# Fitting an antibody to a charged helical surface

How can an antibody grip a surface where small nonpolar patches lie among glutamates and lysines? The target, a polysaccharide deacetylase family protein from a Chitinophagaceae bacterium, posed this problem at a largely helical site. Covering nonpolar groups is generally favorable, but charged neighbors that lose their water need polar partners in return.

All structures and outcomes here were computed predictions, untested by experiment.

Target sequence: MKVLCSANTTEKLIAISFDDGPVQQYTPQVLEVLKEQKVPAAFFCIGKRIVENESLFRQVHEQGHIIGNHSFSHKPLFDLLPAGQMMHDVRMTDAAIKESIGLQPKLFRPPYGITTPAMKKTMIKGGYTAIGWSIRSFDTMAKDEKKLLNKLIRLLRPGAIILLHDTQKITLSILPRFIQAARNEGYEFERLDKLLNVKGYA

Starting antibody Fv: VH: EVKLLESGPGLVAPSESLSITCTISGFPITYSHISWIRQPPGKGLEWLGVIWSDGSTSFNSLFKSRLSITRDNSKSQVFLEMDSLQTDDTAMYYCAKLFAGLPFHYWGQGTSVTVSS VL: EIVMTQSPKFMSTSIGDRVNITCKATQNVIDYVTWYQQKPGQSPQALIFLNSDRLTGVPARFTGSGSGTDFTLTINNVKSEDLADYFCLQYYSIPFTFGSGTKLEIK

Co-folded model of the target and the binder:
Amino acid sequence: MKVLCSANTTEKLIAISFDDGPVQQYTPQVLEVLKEQKVPAAFFCIGKRIVENESLFRQVHEQGHIIGNHSFSHKPLFDLLPAGQMMHDVRMTDAAIKESIGLQPKLFRPPYGITTPAMKKTMIKGGYTAIGWSIRSFDTMAKDEKKLLNKLIRLLRPGAIILLHDTQKITLSILPRFIQAARNEGYEFERLDKLLNVKGYA
Amino acid sequence: EVKLLESGPGLVAPSESLSITCTISGFPITYSHISWIRQPPGKGLEWLGVIWSDGSTSFNSLFKSRLSITRDNSKSQVFLEMDSLQTDDTAMYYCAKLFAGLPFHYWGQGTSVTVSS
Amino acid sequence: EIVMTQSPKFMSTSIGDRVNITCKATQNVIDYVTWYQQKPGQSPQALIFLNSDRLTGVPARFTGSGSGTDFTLTINNVKSEDLADYFCLQYYSIPFTFGSGTKLEIK
């Protein structure tokens, strides 16, 4: 099983992605920035949060972003679960997505970015495309907006997949500036499934 | 905003039929599972049945012979029909959205039905 | 049909106390139990699903524990706003069945 961490391209096309949402506190404002700047993105959503925030989750889809599965509970040590329990958890998120927007997701990003033998079995049995990143922002730990922004710009490469979290205030704060700076460097944003040339939904 | 709102007759005579409408907004009915749940005064909750996203139904066997659940997709409405009402069918009637991983997070406010002559 | 036997039916407690509410299933429901709170005049609100997972915004003083057939909702450090009816639900199999409820009163 292969985890896709970047696109193989020389074109200055990149994909922006957000893990762990949706959350009422920040996700609506993230969506507003993406809409104003005309940037398609990927959202790897936690099933529990989809159910709790169904109207907001549907807005993410309706605004043209691609939805991926990020487990149901996002519990600590998810990656150490037996394959059967892991499959059940992942399928609960598929159900939440289908019951909200009518689509069966094919993209999965593992919680905590770890792939174990049980995870590999789960991904194969479920027919998922595993998605990683080539630029890890560490926005969940960042405290300095200027340092975070400069780091993201410095690391840009053609075909990059950028990991952010729409659960973080600092991410929302830098997002308009990051989009503008990336475009000033000649980059354009493409939806993840198109950038990777993979099927996003069954 | 996910919303469910029940509307019903309020008062029904014994042996008559009950019809309650659940009007849904903020989510597509065709992807959704909608359950009916009732609560007699001062008592616990009773699951009555569900209409699944594909339009098929499942019922609590205690009520199966008296219940019908249907929907109108164009109006975003789900309908509960119950026959042969008796005084112990007096209850608050709720519709609620069912998710497989987290059942009944979204509830209507309920509609009160009293069965009395 | 899976019967959920909930106890106690009534509980009177003081602010700051610890309260345990139990549900016992007639069959193994694994961890497919949800706990609801219903304040007077309101629809039920889910507190905990999958036995032990709190919904966002539910205070940490509410905890769910147990497995299989025996389940407990614990309220630590009871507050005046906890005055409500509490219900368990099994959603392992149809028909879905609720416990009979527990009325929590604050002295």

Residues are numbered sequentially along each chain. Each step made substitutions in the parent, meaning the best design so far, and was judged against it.

## Heavy CDR3 and the light-chain loops

Step 1 combined heavy H105F with light Y91I. The histidine rested against target V51, while the tyrosine had no lasting target contact. The prediction was that the pair might render the antibody a less potent binder than the parent, which was kept. The variant could not be placed reliably on the target, so no contacts explained the loss.

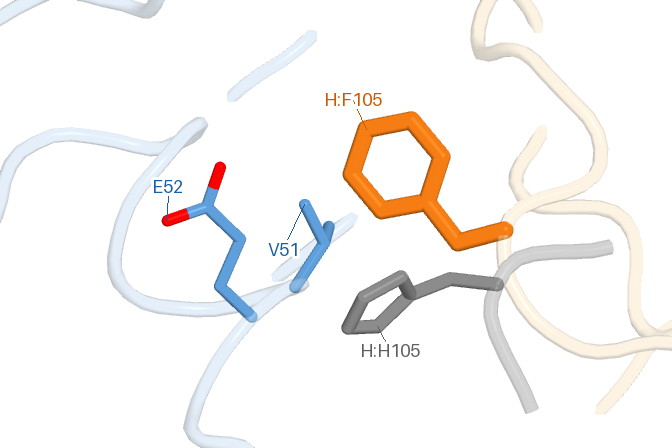
Heavy H105F is shown near target V51 and E52, with the old side chain in gray, the new one in orange and target residues in blue. Each close-up shows one of several predicted models, with close polar atoms joined by dashes; the text goes by what most predictions agree on, which may be fewer bonds.

Step 2 paired heavy F99W with light T56Y. The phenylalanine lay against target V51, E54, A96 and E99, and the threonine hydrogen-bonded to target E52 through both backbone and side chain. This variant underperformed the parent in predicted binding and was dropped. Its position on the target was uncertain. Both replacements were larger, making crowding plausible, but neither could be singled out.

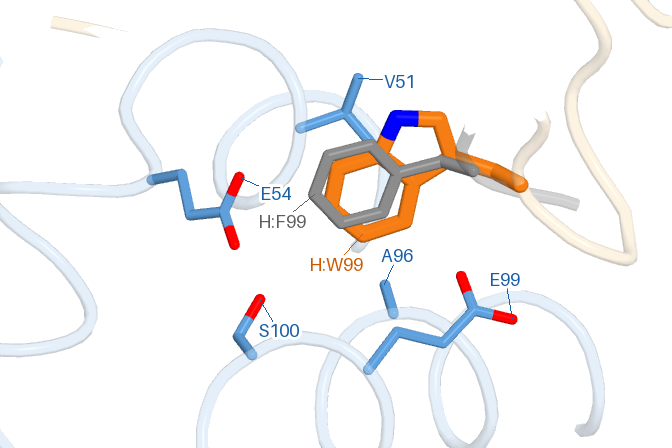
Heavy F99W is shown with target V51, E54, A96, E99 and S100.

Step 3 introduced heavy F99M, heavy Y106H and light T56K. Heavy F99 and light T56 had the contacts just described, while heavy Y106 leaned on target E54 and hydrogen-bonded to the backbone of target V51, E52 and E54. The trio presumably made the antibody an inferior binder, and the parent stayed. No dependable arrangement emerged, perhaps because several contacting side chains changed together.

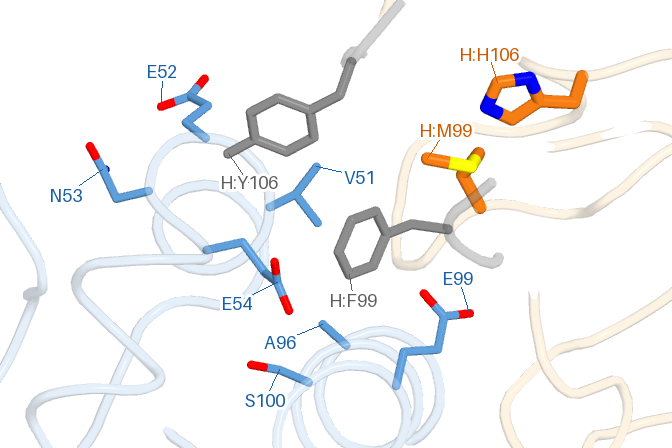
Heavy F99M and Y106H appear with target residues including V51, E54 and E99.

Step 4 changed the antibody by light I94L, at a CDR3 position with no persistent target contact. What followed for computed binding was essentially no net effect, and the substitution was not kept. Leucine likewise stayed off the target. Elsewhere, the backbone hydrogen bond from heavy A100 to target E99 disappeared, at little apparent cost.

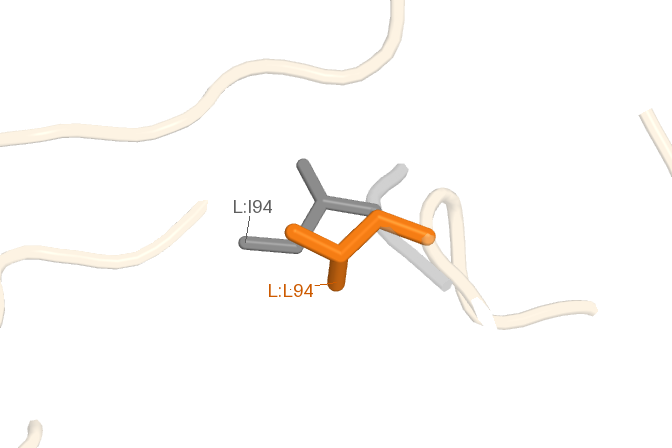
Light I94L is shown with no target residue close enough to draw.

Step 5 made light D31N and light N51A, in CDR1 and CDR2, where neither original residue steadily touched the target. The variant gained predicted affinity and became the parent. Light N31 only grazed target K75, and light A51 made no lasting contact. Removing a negative charge may have suited this glutamate-rich site, but the contacts did not explain the gain or show which substitution supplied it.

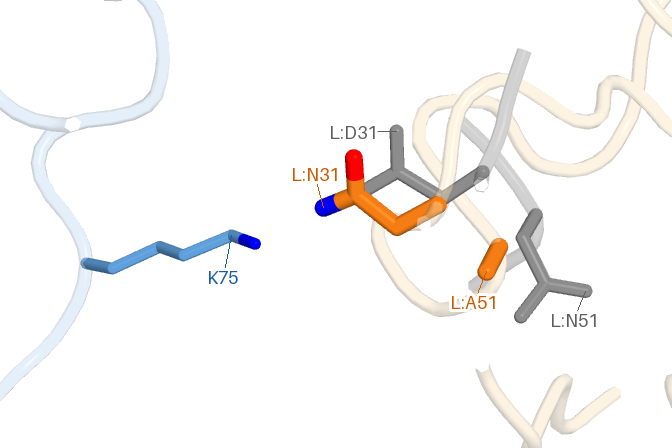
Light D31N and N51A are shown with target K75.

## The CDR3 loops and their surroundings

Step 6 tested light Y91L alone, replacing a tyrosine that made no steady contact with the target. Due to this substitution, the modelled interaction was severely undermined, and the parent was retained. The variant had no trustworthy placement. This part of light CDR3 often adjoins heavy CDR3, so an indirect effect on loop packing was possible.

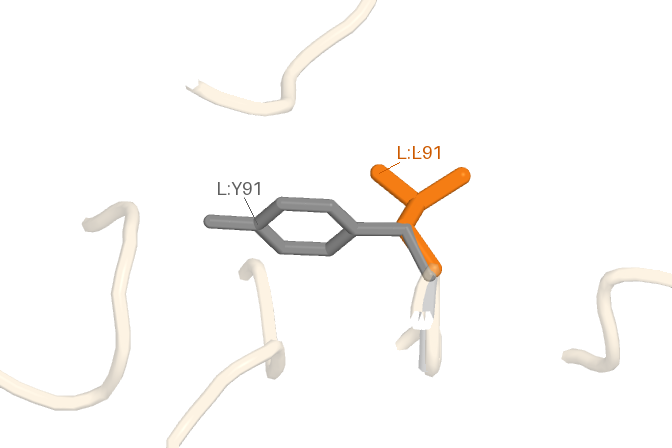
Light Y91L is laid onto the parent's pose, with no target residue close enough to draw.

Step 7 combined heavy P103I, heavy H105L and light Y91L. Of the original residues, only heavy H105 consistently touched the target, at V51. The prediction was that these changes might render the antibody a far more potent binder, and all three passed into the new parent.

The antibody shifted on the target. Heavy L105 now lay against target E54, heavy I103 brushed target V51, and light L91 had no steady contact. Heavy K97 gained a hydrogen bond to the backbone of target E99, while heavy F99 reached target S100 and heavy A100 met target A96. Heavy V2 left target E54, and heavy G26 and P28 left target R58.

Proline constrains the backbone, so replacing it may have let heavy CDR3 settle differently, although no single substitution could be credited. Light Y91L had been damaging alone, which suggested that its effect depended on the surrounding residues.

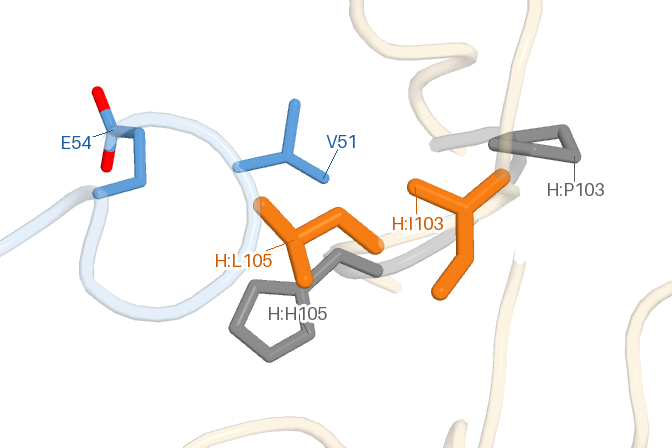
Heavy H105L and P103I appear with target V51 and E54, with the old antibody laid onto the new pose.

Step 8 made heavy L98I, L102I and I103P. Heavy L102 nestled against target F72 and M92, whereas heavy L98 and I103 only skimmed target E99 and V51, respectively. The antibody carrying these changes greatly underperformed the parent in predicted binding and was discarded. Its placement was unresolved. Isoleucine branches nearer the backbone than leucine, and either that difference or the restored proline might have distorted the loop.

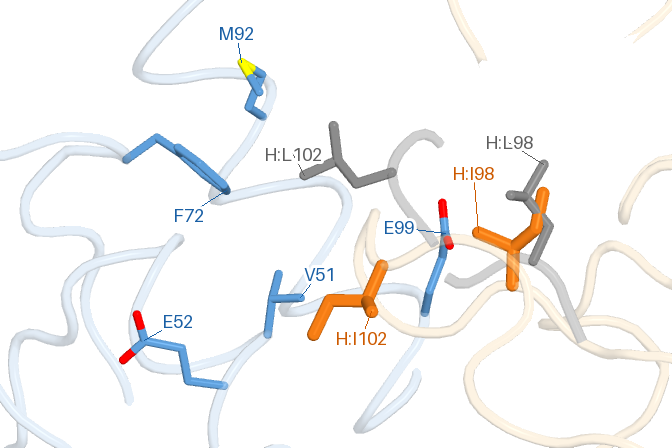
Heavy L102I and L98I are laid onto the parent's pose beside target V51, E52, F72, M92 and E99.

Step 9 joined heavy F99W to the framework substitution light F49H. Heavy F99 by now touched target I50, V51, E54, A96, E99 and S100, and light F49 covered target K48, V51 and E52. The pair was expected to make the antibody a far inferior binder and was not adopted. No reliable complex emerged. Tryptophan may have been too bulky, or histidine too polar to replace a phenyl ring.

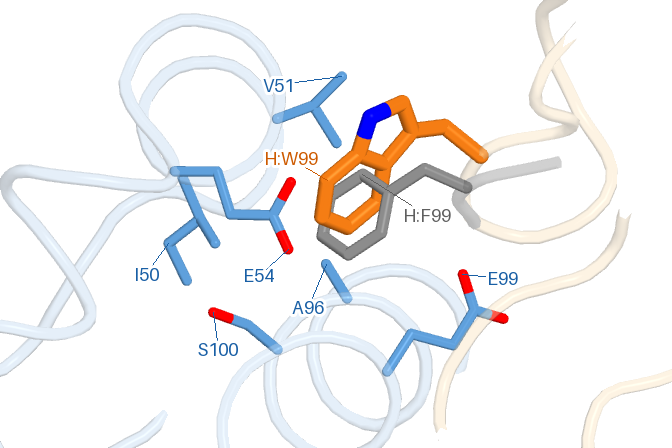
Heavy F99W is shown among target I50, V51, E54, A96, E99 and S100.

Step 10 applied light I94L to the current parent, whose isoleucine still lacked a steady target contact. No appreciable change in predicted binding followed, and the parent stood. Leucine made no lasting contact either, consistent with a mild exchange outside the interface.

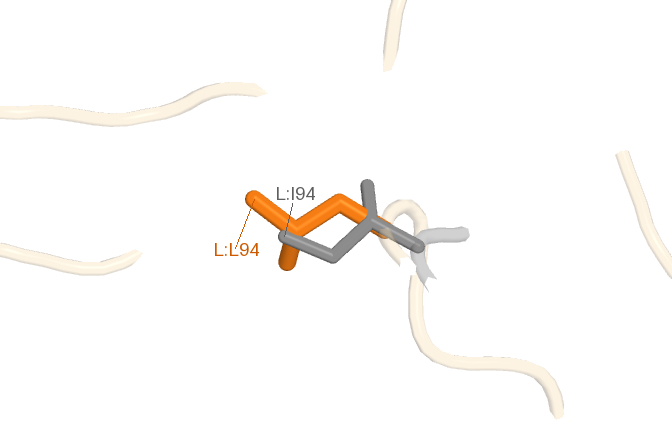
Light I94L appears without target residues, none being near enough to draw.

Step 11 coupled heavy Y31F with heavy I103P. The CDR1 tyrosine lay across target E99, I101 and G102, and the isoleucine lightly touched target V51. The variant lost much of its predicted affinity and was set aside. It could not be positioned with confidence. Sharing the restored proline with step 8 cast suspicion on that residue, although losing the tyrosine hydroxyl could also have mattered.

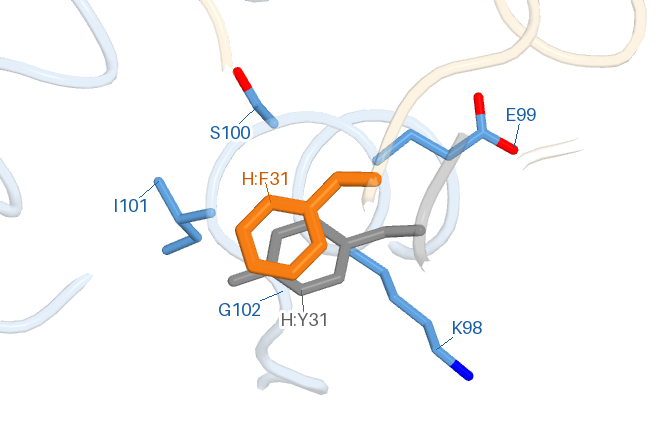
Heavy Y31F is shown beside target K98 through G102.

## Light CDR2 and the heavy-chain loops

Step 12 made heavy F99H and light T56Y. Heavy F99 occupied the patch described in step 9. Light T56 touched target Q24, hydrogen-bonded to target N53 and the backbone of target E52, and also shared a backbone-to-backbone hydrogen bond with that glutamate. With these substitutions, the modelled interaction was undermined, so the parent remained.

Heavy H99 hydrogen-bonded to the backbone of target A96 but no longer reached target I50 or E54, while heavy H33 gained packing against target E99. Light Y56 kept only the contact with target Q24 and the backbone-to-backbone bond. The new interactions apparently did not repay those lost.

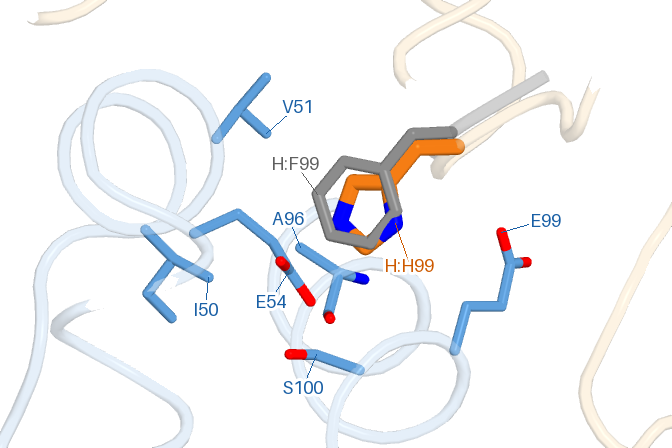
Heavy F99H is shown among target I50, V51, E54, A96, E99 and S100.

Step 13 combined heavy I103A with light D53Y. The isoleucine grazed target V51, while the aspartate formed a salt bridge with target K48 and sat near the like charge of target E52. By prediction, the pair might render the antibody far less potent at binding, and it was not kept.

Light Y53 still touched target K48 but could not form the salt bridge, and heavy A103 had no steady contact. Heavy Y31 lost its packing against target E99, heavy K97 its hydrogen bond to that residue, and heavy L105 its contact with target E54. The missing charge pair, a less well supported heavy CDR3, or both could have been responsible.

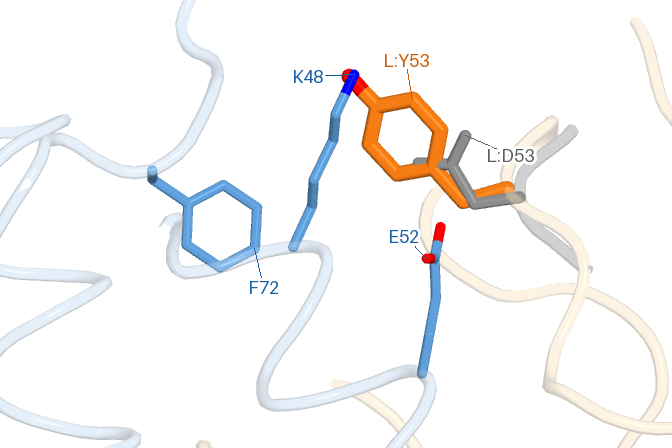
Light D53Y is shown with target K48, E52 and F72.

Step 14 introduced heavy P28S, at a CDR1 proline that no longer had a steady target contact. The antibody carrying it outperformed the parent in predicted binding and replaced it. Serine made no lasting contact either, so the contacts left the gain unexplained. A less constrained CDR1 backbone was one possibility.

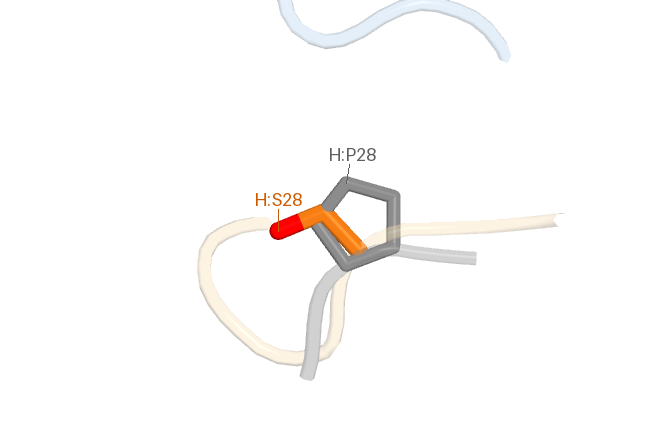
Heavy P28S is shown with no target residue near enough to draw.

Step 15 tested light T56Y alone, replacing the threonine that engaged target Q24, E52 and N53. The substitution left the antibody about on par with the parent in expected binding and was not carried forward. Tyrosine preserved the packing against target Q24 and the backbone-to-backbone bond with target E52, so threonine's side-chain hydrogen bonds seemed dispensable. This pointed to heavy F99H as the likelier cause of the loss in step 12.

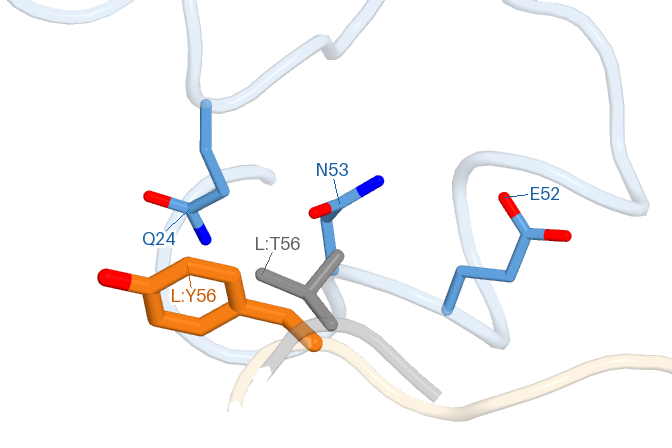
Light T56Y is shown with target Q24, E52 and N53.

## The whole interface

The best design came from step 14 and carried heavy P28S, P103I and H105L with light D31N, N51A and Y91L. It was predicted to bind far better than the starting antibody, through a confidently modelled interface.

Final sequence: VH: EVKLLESGPGLVAPSESLSITCTISGFSITYSHISWIRQPPGKGLEWLGVIWSDGSTSFNSLFKSRLSITRDNSKSQVFLEMDSLQTDDTAMYYCAKLFAGLIFLYWGQGTSVTVSS VL: EIVMTQSPKFMSTSIGDRVNITCKATQNVINYVTWYQQKPGQSPQALIFLASDRLTGVPARFTGSGSGTDFTLTINNVKSEDLADYFCLQLYSIPFTFGSGTKLEIK

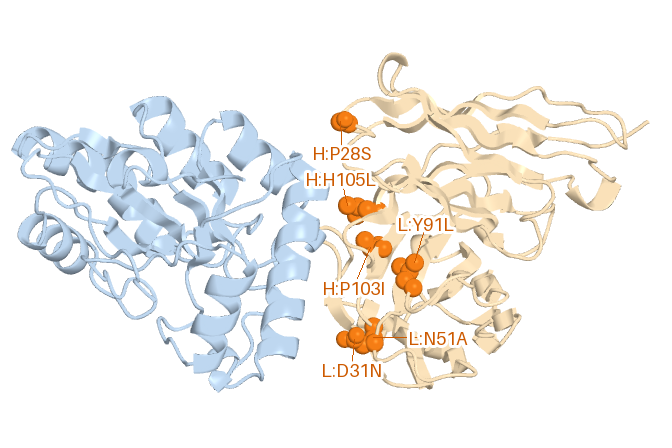
The final complex is shown with the target in pale blue, the antibody in pale orange and the side chains that differ from the start as orange spheres.

The predictions favored a nonpolar heavy CDR3, with phenylalanine at heavy 99 spanning target V51 and A96, leucine at heavy 102 against target F72 and M92, and leucine at heavy 105 beside target E54. Aromatic rings at heavy Y31 and light F49 extended the packing. Polar partners surrounded it: heavy H33 and K97 for target E99, heavy Y106 for target E54, light Y32 for target H88, and acidic light D53 for target K48. These preferences rested on modelled contacts and combined substitutions. Light 56, which bonded through its backbone, accepted either threonine or tyrosine.

The predictions also favored serine over proline at heavy 28 and, less certainly, isoleucine at heavy 103, although neither made much contact. They disfavored every variant that replaced heavy F99 or I103, the variant that removed light D53, and replacement of light Y91 without the accompanying heavy P103I and H105L.